Q: The target is a UPF0058 family protein from Halobium, possibly a single domain of it.

Target sequence: MNKTELLHLHGLLVTVADDLRDEGVLTVADLEPYFELEVTPVALQASRSDHERAVQTLAAAISERIAAFASDGRDQPEQAVG

Starting antibody Fv, with heavy (H:) and light (L:) chains each numbered sequentially: VH: QVQLQESGPGLVKPSETLSLTCTVSGGSVSSADDAWGWIRQPPGKGLEWIGSIYYSGRTKYNPSLKSRVTISVDTSKNQFSLKMNSMTAADTAVYYCARGNSPMDRILSRKGMGGVDYWGQGTLVTVSS VL: QSALTQPPSVSGAPGQRVAISCTGSSANILGFTDVHWYQQLPRTAPKLLIYGNSKRPSGVPDRFSGSQSGTSASLVITGLQPEDEADYFCQSNDLNELAVVFGTGTKVTVL

Co-folded model of the target and the binder:
Amino acid sequence: MNKTELLHLHGLLVTVADDLRDEGVLTVADLEPYFELEVTPVALQASRSDHERAVQTLAAAISERIAAFASDGRDQPEQAVG
Amino acid sequence: QVQLQESGPGLVKPSETLSLTCTVSGGSVSSADDAWGWIRQPPGKGLEWIGSIYYSGRTKYNPSLKSRVTISVDTSKNQFSLKMNSMTAADTAVYYCARGNSPMDRILSRKGMGGVDYWGQGTLVTVSS
Amino acid sequence: QSALTQPPSVSGAPGQRVAISCTGSSANILGFTDVHWYQQLPRTAPKLLIYGNSKRPSGVPDRFSGSQSGTSASLVITGLQPEDEADYFCQSNDLNELAVVFGTGTKVTVL
């Protein structure tokens, strides 16, 4: 994935994380490994590898929470079909 | 109601270290949603963020001050503190402790501090020989 | 250190409308960060007035409103009242410097 594609994915994952946090699926504590990083989606001068680490860190935090929700917190299954 | 109160000396000599403490009541410094920070205002001038600390112990500092600032938290006393080395006359200001509320703001604000919903009353620190 | 640019002062008569601009760069005011506004009455601590670009905390009158477009934000006070005479600061985050930045401040005078 080139740097431009990583920048777009980095920004998208931040937006997804914001939405999941607003819905209570994700907490700010889940994102602590991402907050430790010194890079944001607008840091155009940061390296490709910095954005790749940010993307991987965000994706891992999101995936871990979704997996934990699906396997252990199965109290309220799929309620409505839209 | 969350209340914040600064304590520490009002007078510091040049080259010495400022040490301030903020006591929190009506809330917890261990809250994962909040950032706890220090902001200063030189007399008649604007606001300058000094730095923030989160429940995890993670700190973020203003890059222009980072080399001489340390912020720490004492969860047993429900307090957080500021140490600023090598004080000069330019550091004379009112110092505020503050709470940033993460649910009120976007997640990227946690690479700094979110919107500040509670301010201490402020304490004037004068640096003079 | 960067600051958000505000006019040094604005004034209006009681009942009038005043607007305060807050101008930054793409790193300060973008879709990933919000603008907050503070009112500082003389010799007091700042108080949160507007958060998240346009939201009012409980107890703030609806004559205070905020908006954001591009790299600029605006605070508008309608129905200006004598108690609105204060300093007003915007605040955002610089996502390149990883820092909180405040505006230069605007003194509102009620004539």

A: All structures and outcomes here are computed rather than measured, with each edit's effect inferred from how a model rates the predicted interface.

Q: The first round is H:I107T + L:N96Y + L:L98H. In CDR-H3, H:I107 rests against target V14, D18, L31 and F35, with a backbone hydrogen bond to D18. In CDR-L3, L:N96 grazes target V42 and A43, and L:L98 touches E38. What happens?

A: The variant ranks far worse, and the model cannot place it reliably. Threonine is smaller and more polar than isoleucine and may suit that largely hydrophobic patch poorly, though the other edits could contribute.

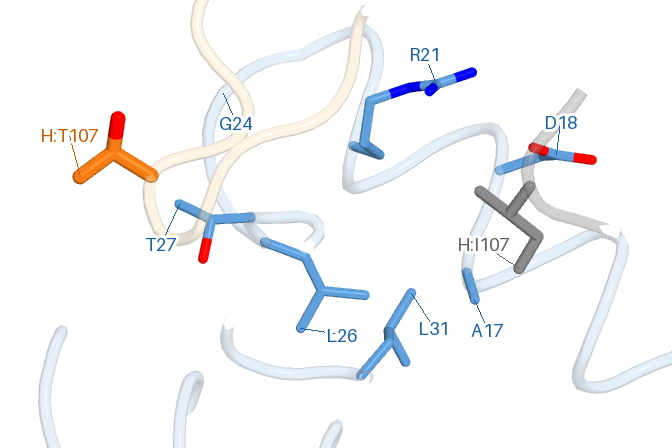
H:I107T laid onto the baseline pose near target D18, R21 and L31, with the old side chain gray, the new one orange and target residues blue. Each close-up shows one of several predicted models, with close polar atoms joined by dashes; the discussion ignores those that don't recur across predictions.

Q: Next is H:R110E + L:N96W. H:R110, in CDR-H3, lies against target V28 and F35, while L:N96 only brushes V42 and A43.

A: The calculation strongly disfavors the pair and gives no dependable pose. Glutamate may be unwelcome on this acidic target, or tryptophan may be too bulky for the interface's edge.

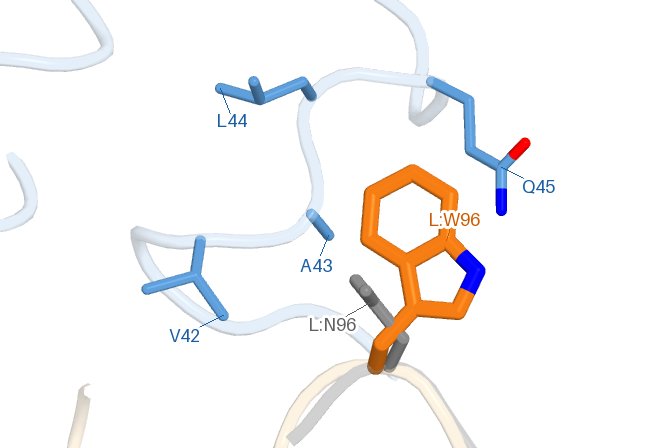
L:N96W laid onto the baseline pose beside target V42, A43, L44 and Q45.

Q: What about H:S56E + H:L108I + L:L95H? H:S56, in CDR-H2, hydrogen-bonds to target E32, and H:L108 contacts V14, Y34 and P41. L:L95 touches T40 and V42 and makes a backbone hydrogen bond to T40.

A: By the model, this is much less likely to bind, and its placement is uncertain. A glutamate facing target E32 would bring like charges together, although either leucine replacement might also fit badly.

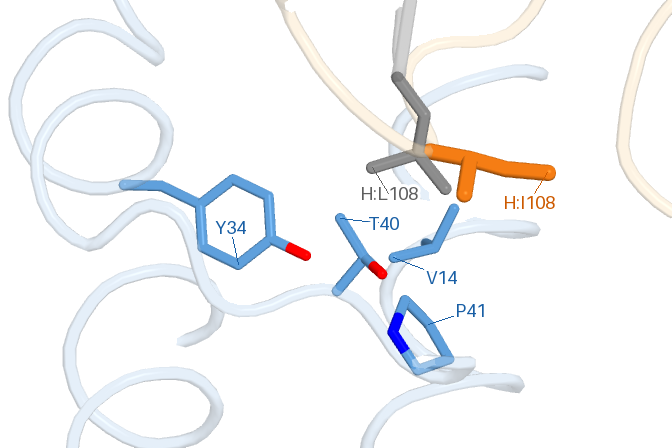
H:L108I with target V14, Y34, T40 and P41.

Q: Now H:D105Q + H:K111M, both in CDR-H3. H:D105 makes a backbone hydrogen bond with target R21. H:K111 leans on Y34 and T40 and hydrogen-bonds to the backbone of Y34, L37 and V39.

A: The ranking is essentially unchanged, so the baseline stays. H:Q105 keeps the R21 bond, H:M111 lies against F35, E38 and T40, and L:L95 loses its packing with T40. Methionine's nonpolar contacts may offset the lost lysine hydrogen bonds.

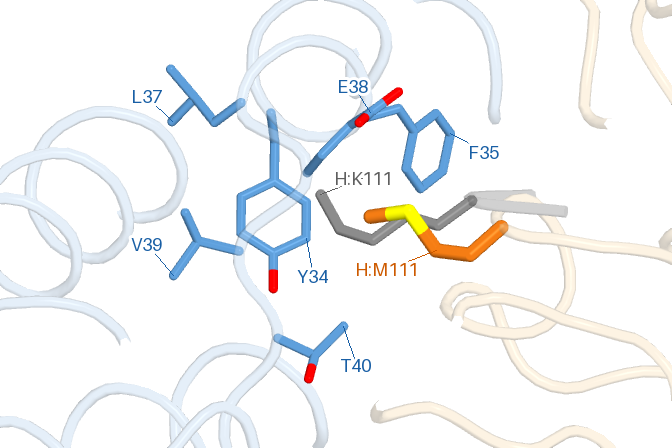
H:K111M among target Y34, F35, E38 and T40.

Q: How does H:I107K + L:F32S fare? H:I107 covers the patch around target L31, and L:F32, in CDR-L1, meets G11, V14, P41 and V42.

A: Binding is predicted to be greatly impaired, with no trustworthy arrangement of the complex. Putting a charge in one hydrophobic patch and removing a ring from another could both be costly.

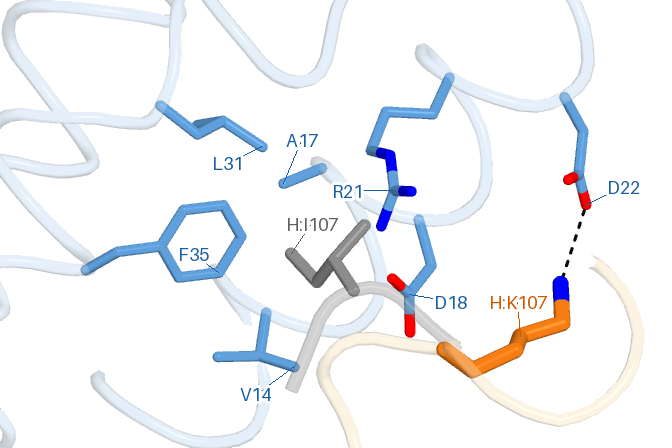
H:I107K near target V14, D18, L31 and F35.

Q: And H:R106Y + H:K111V? H:R106 forms a salt bridge with target D18, and H:K111 bonds to the backbone around Y34 to V39.

A: This ranks far below the baseline, and the pose is unresolved. Short, branched valine may lose lysine's bonds without reaching far enough to replace them, but tyrosine's effect cannot be separated.

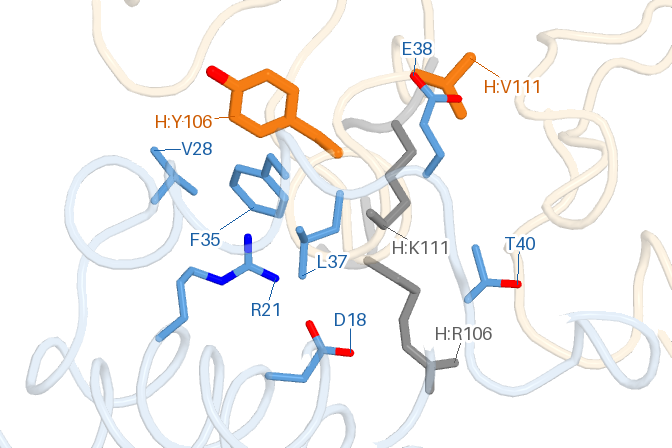
H:K111V and H:R106Y laid onto the baseline pose near target D18, R21, F35 and T40.

Q: Then comes H:Y55Q + L:L95T + L:N96F. H:Y55, in CDR-H2, touches target A29, L:L95 holds T40 and V42, and L:N96 skims V42 and A43.

A: The modelled interaction gets weaker. H:Q55 has no lasting contact, L:T95 keeps only V42, and L:F96 just reaches Q45. H:K111 gains F35, but H:R106 loses its salt bridge, H:I107 loses F35 and H:L108 loses Y34. Trimming the outer contacts seems to loosen CDR-H3 too.

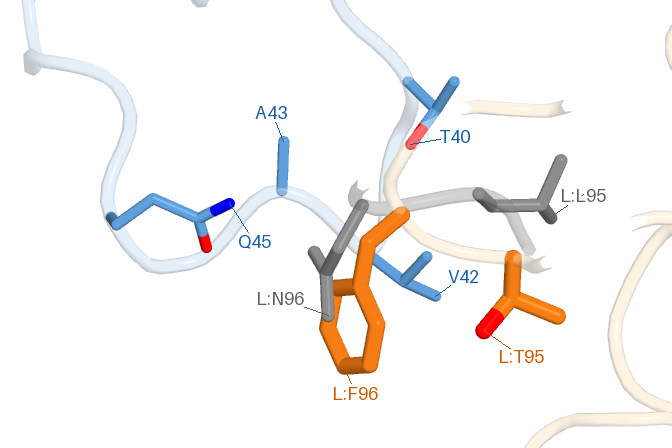
L:L95T and L:N96F beside target T40, V42, A43 and Q45.

Q: What of H:Y55K + H:I107M, replacing the tyrosine on target A29 and the isoleucine on V14, D18, L31 and F35?

A: The pair is heavily disfavored by the calculation, which settles on no clear pose. Methionine is still hydrophobic, so isoleucine's shape may matter, unless losing the tyrosine is the main cost.

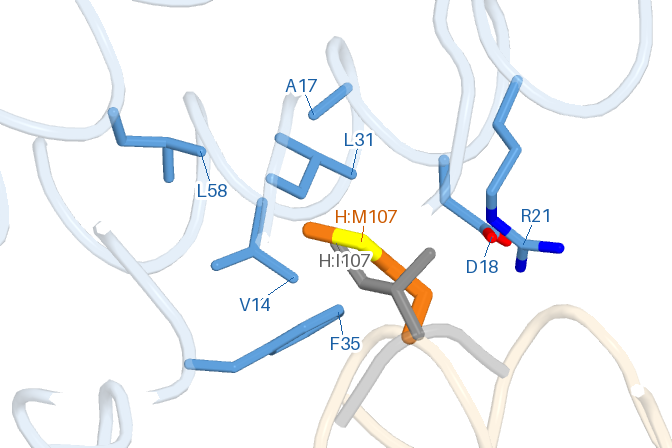
H:I107M near target V14, A17, L31 and F35.

Q: Next, H:R58F + H:L108I. H:R58, in CDR-H2, forms a salt bridge with target E32 and lies along F35 and E36. H:L108 sits among V14, Y34 and P41.

A: It ranks much worse, without a reliable complex. Phenylalanine cannot pair with E32's charge, and isoleucine branches closer to the backbone than leucine. H:L108I also appeared in round three's steep drop, but never alone.

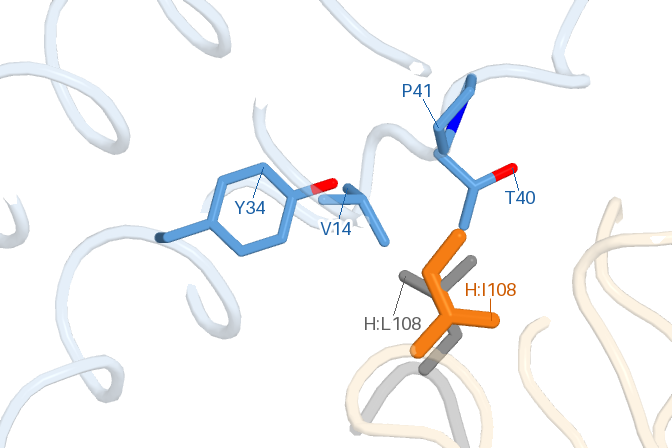
H:L108I against target V14, Y34, T40 and P41.

Q: What does H:K60R + H:L108F do? H:K60, in CDR-H2, has a salt bridge to target E38, and H:L108 again starts against V14, Y34 and P41.

A: The model finds it less likely to bind and leaves its placement in doubt. Arginine preserves the charge, so crowding by phenylalanine is a plausible, unconfirmed cause.

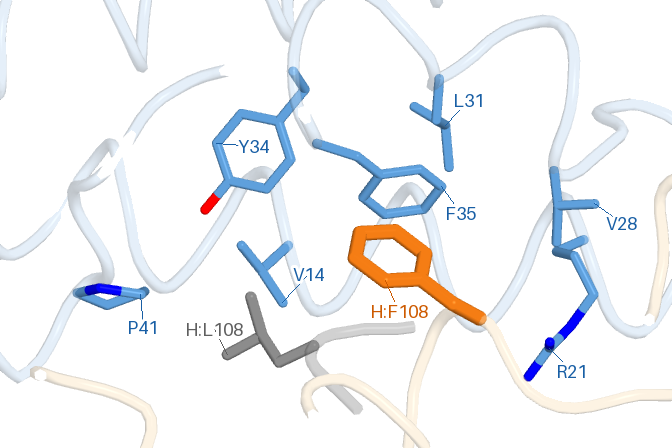
H:L108F laid onto the baseline pose near target V14, Y34, F35 and P41.

Q: Now H:A32S + H:K111F. H:A32, in CDR-H1, hardly reaches target V28, while H:K111 touches Y34 and T40 and bonds to the nearby backbone.

A: The modelled interaction gets much stronger, and this becomes the baseline. H:F111 nestles against Y34, F35, E38 and T40, H:S32 grazes A29, and H:I107 trades F35 for A17. The ring probably fills this partly aromatic site well, though serine may share the credit.

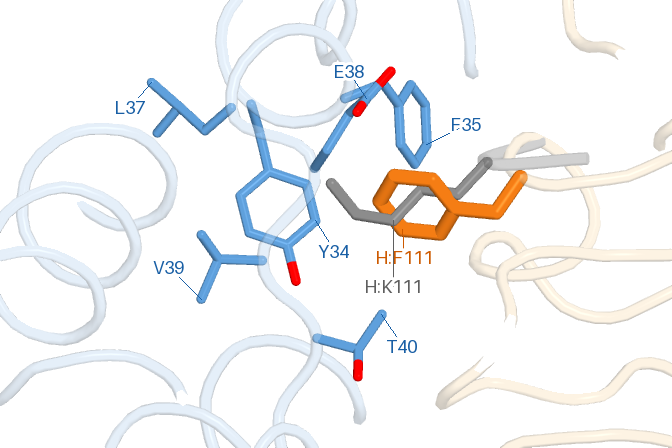
H:K111F among target Y34, F35, E38 and T40.

Q: On that baseline, what about H:R58N + H:L108N + L:L95D? H:R58 pairs with target E32 and touches E36, H:L108 meets V14, Y34 and P41, and L:L95 rests on T40 with a backbone hydrogen bond.

A: These edits are predicted to impair binding severely, and no credible pose emerges. Removing a salt bridge while making both leucines polar probably sacrifices charge pairing and hydrophobic burial together.

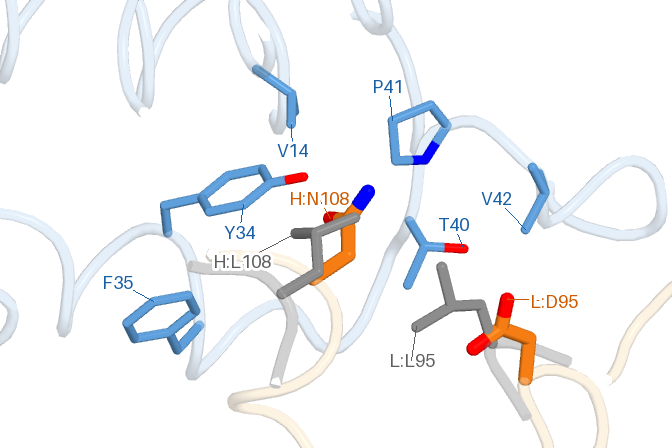
H:L108N and L:L95D near target V14, Y34, T40, P41 and V42.

Q: Next is H:P103R + H:R106S, in CDR-H3. H:P103 brushes target R21, and H:R106 lies against D18 in a salt bridge.

A: The calculation favors this, and both edits are carried forward. H:R103 still only brushes R21, H:S106 hydrogen-bonds to D18, and H:I107 exchanges A17 for V28. The salt bridge appears dispensable, but these contacts do not explain the gain.

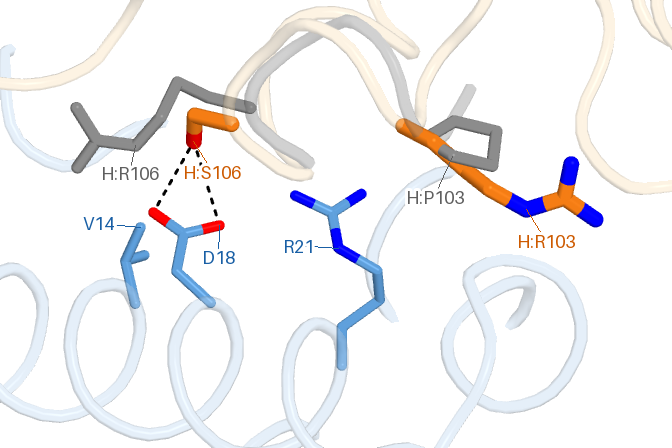
H:R106S and H:P103R near target V14, D18 and R21.

Q: And H:R110G + H:G112A + L:L98I? H:R110 lies on target V28 and F35, H:G112 has no persistent contact, and L:L98 touches E38.

A: It ranks better and becomes the baseline. H:G110 only skims its neighbors, H:A112 stays clear of the target, and L:I98 adds T40. In CDR-H1, H:S32 and H:D33 now meet T27, and H:S32 bonds backbone to backbone with A29. H:S106 loses its D18 bond, and H:I107 loses V14 and V28. Removing arginine's bulk may let CDR-H1 approach, though no edit is isolated.

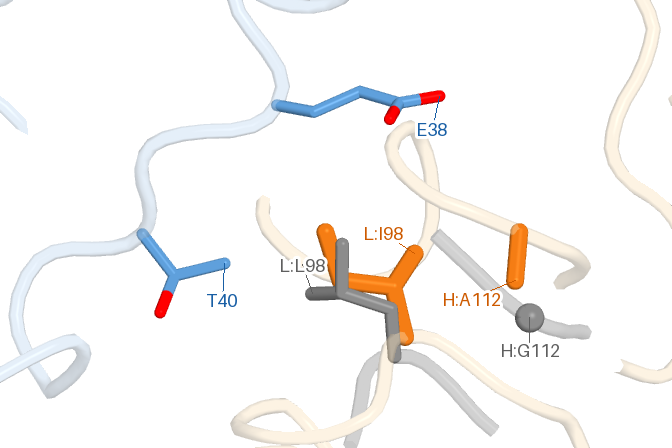
L:L98I and H:G112A, with target E38 and T40.

Q: How about H:D33V + H:S102Q? H:D33 touches target T27 and hydrogen-bonds to V28's backbone. H:S102, in CDR-H3, makes a backbone hydrogen bond with R21.

A: Predicted binding gets weaker. H:Q102 keeps the R21 bond and reaches V28, as does H:I107, but H:V33 only grazes T27 and V28. H:S32 loses T27 and A29, and H:Y54 loses V28. Valine's side chain cannot hydrogen-bond, which may release CDR-H1.

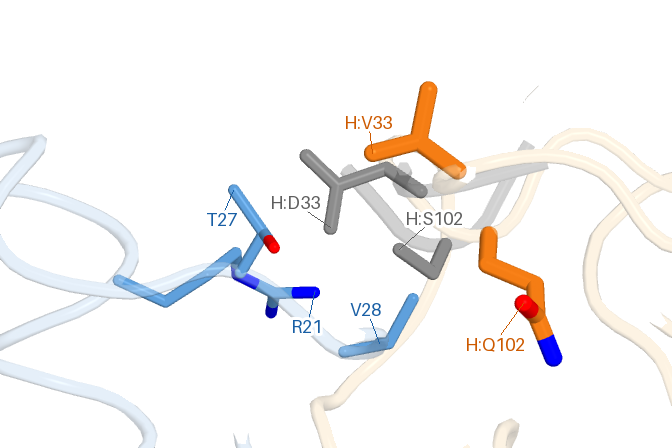
H:D33V and H:S102Q near target R21, T27 and V28.

Q: Then H:D105W + H:G110W. H:D105 has its backbone bond with target R21, and H:G110 scarcely meets V28 and F35.

A: The variant is far less likely to bind, by the model. H:W105 keeps the bond and H:W110 presses on V28 and F35. H:Y55 gains A29, H:S102 gains V28 and H:I107 gains A17, yet H:S32 and H:D33 leave T27 and the A29 backbone bond breaks. Added bulk may push CDR-H1 away.

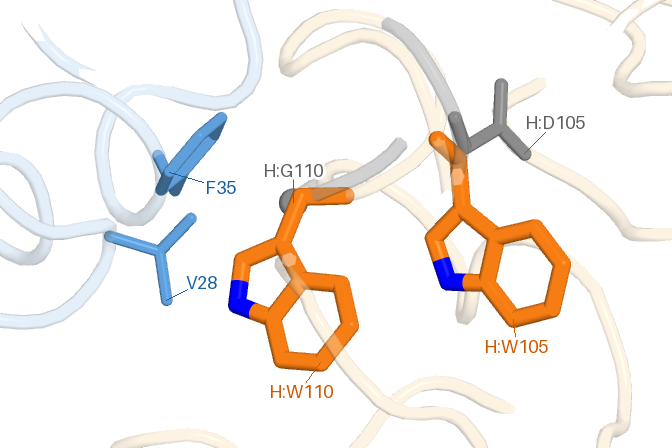
H:G110W and H:D105W, with target V28 and F35.

Q: What happens with H:S56G + H:D105E? H:S56 touches and hydrogen-bonds to target E32, and H:D105 bonds through backbone with R21.

A: It ranks worse. H:E105 retains its bond, but H:G56 loses E32. H:Y55 gains A29 and H:S102 gains V28, while H:S32 and H:D33 leave T27 and H:D33 loses its V28 bond. The loosened CDR-H1 may account for the decline.

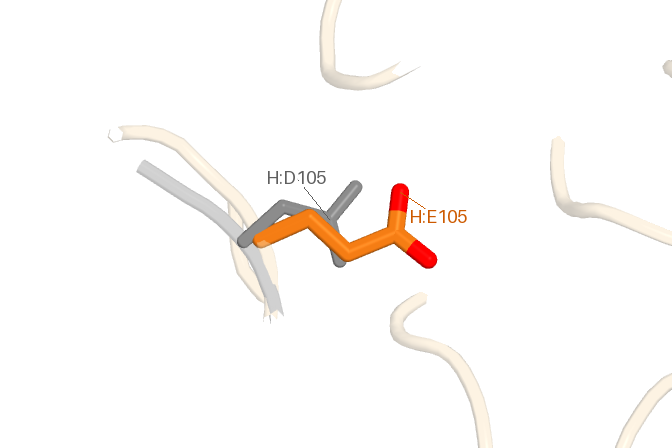
H:D105E, with no target residue close enough to be drawn.

Q: And H:S56K + H:F111L? H:S56 bonds to target E32, and H:F111 contacts Y34, F35, E38, V39 and T40.

A: The calculation sees little difference, so the baseline stands. H:K56 makes no stable contact, H:L111 keeps only F35, and L:I98 loses T40. Meanwhile H:K60 adds packing with E38, H:L108 with Y34 and L:F32 with G11. These may compensate, and neither the serine's bond nor the ring appears essential.

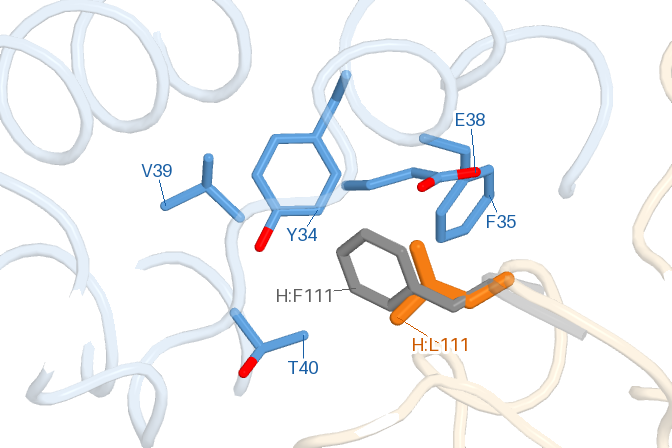
H:F111L near target Y34, F35, E38, V39 and T40.

Q: Which design ranks best overall?

A: The one from round fourteen, carrying H:A32S + H:P103R + H:R106S + H:R110G + H:K111F + H:G112A + L:L98I. It ranks far above the start, with a confidently predicted interface.

Final sequence: VH: QVQLQESGPGLVKPSETLSLTCTVSGGSVSSSDDAWGWIRQPPGKGLEWIGSIYYSGRTKYNPSLKSRVTISVDTSKNQFSLKMNSMTAADTAVYYCARGNSRMDSILSGFAMGGVDYWGQGTLVTVSS VL: QSALTQPPSVSGAPGQRVAISCTGSSANILGFTDVHWYQQLPRTAPKLLIYGNSKRPSGVPDRFSGSQSGTSASLVITGLQPEDEADYFCQSNDLNEIAVVFGTGTKVTVL

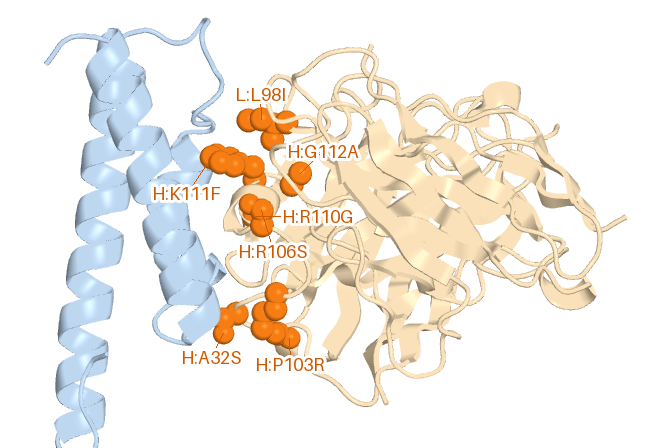
The whole final complex, with the target pale blue, the binder pale orange and side chains that differ from the start as orange spheres.

Q: What does this target want from a binder?

A: The predictions favor a hydrophobic CDR-H3 core, with H:I107 against target D18, R21 and L31, and H:L108 against V14 and P41. Beside target F35, position H:111 suits a sizeable nonpolar side chain, with phenylalanine and leucine in similarly ranked designs. L:F32, L:L95 and L:I98 extend the packing over the target loop from E38 to V42.

Around that core, the favored design pairs H:R58 and H:K60 with target E32 and E38, and bonds H:S102 and H:D105 to R21 through backbone. Small polar H:S32 and H:D33 sit against T27 to A29, possibly helped by glycine at H:110.

Since edits always came in groups, the cautions are inferences. The predictions disfavor variants that replace H:I107, H:L108, H:R58 or L:L95, put glutamate at H:56 or H:110, add tryptophan at H:110 or aromatic bulk at L:96, or pull CDR-H1 off the target.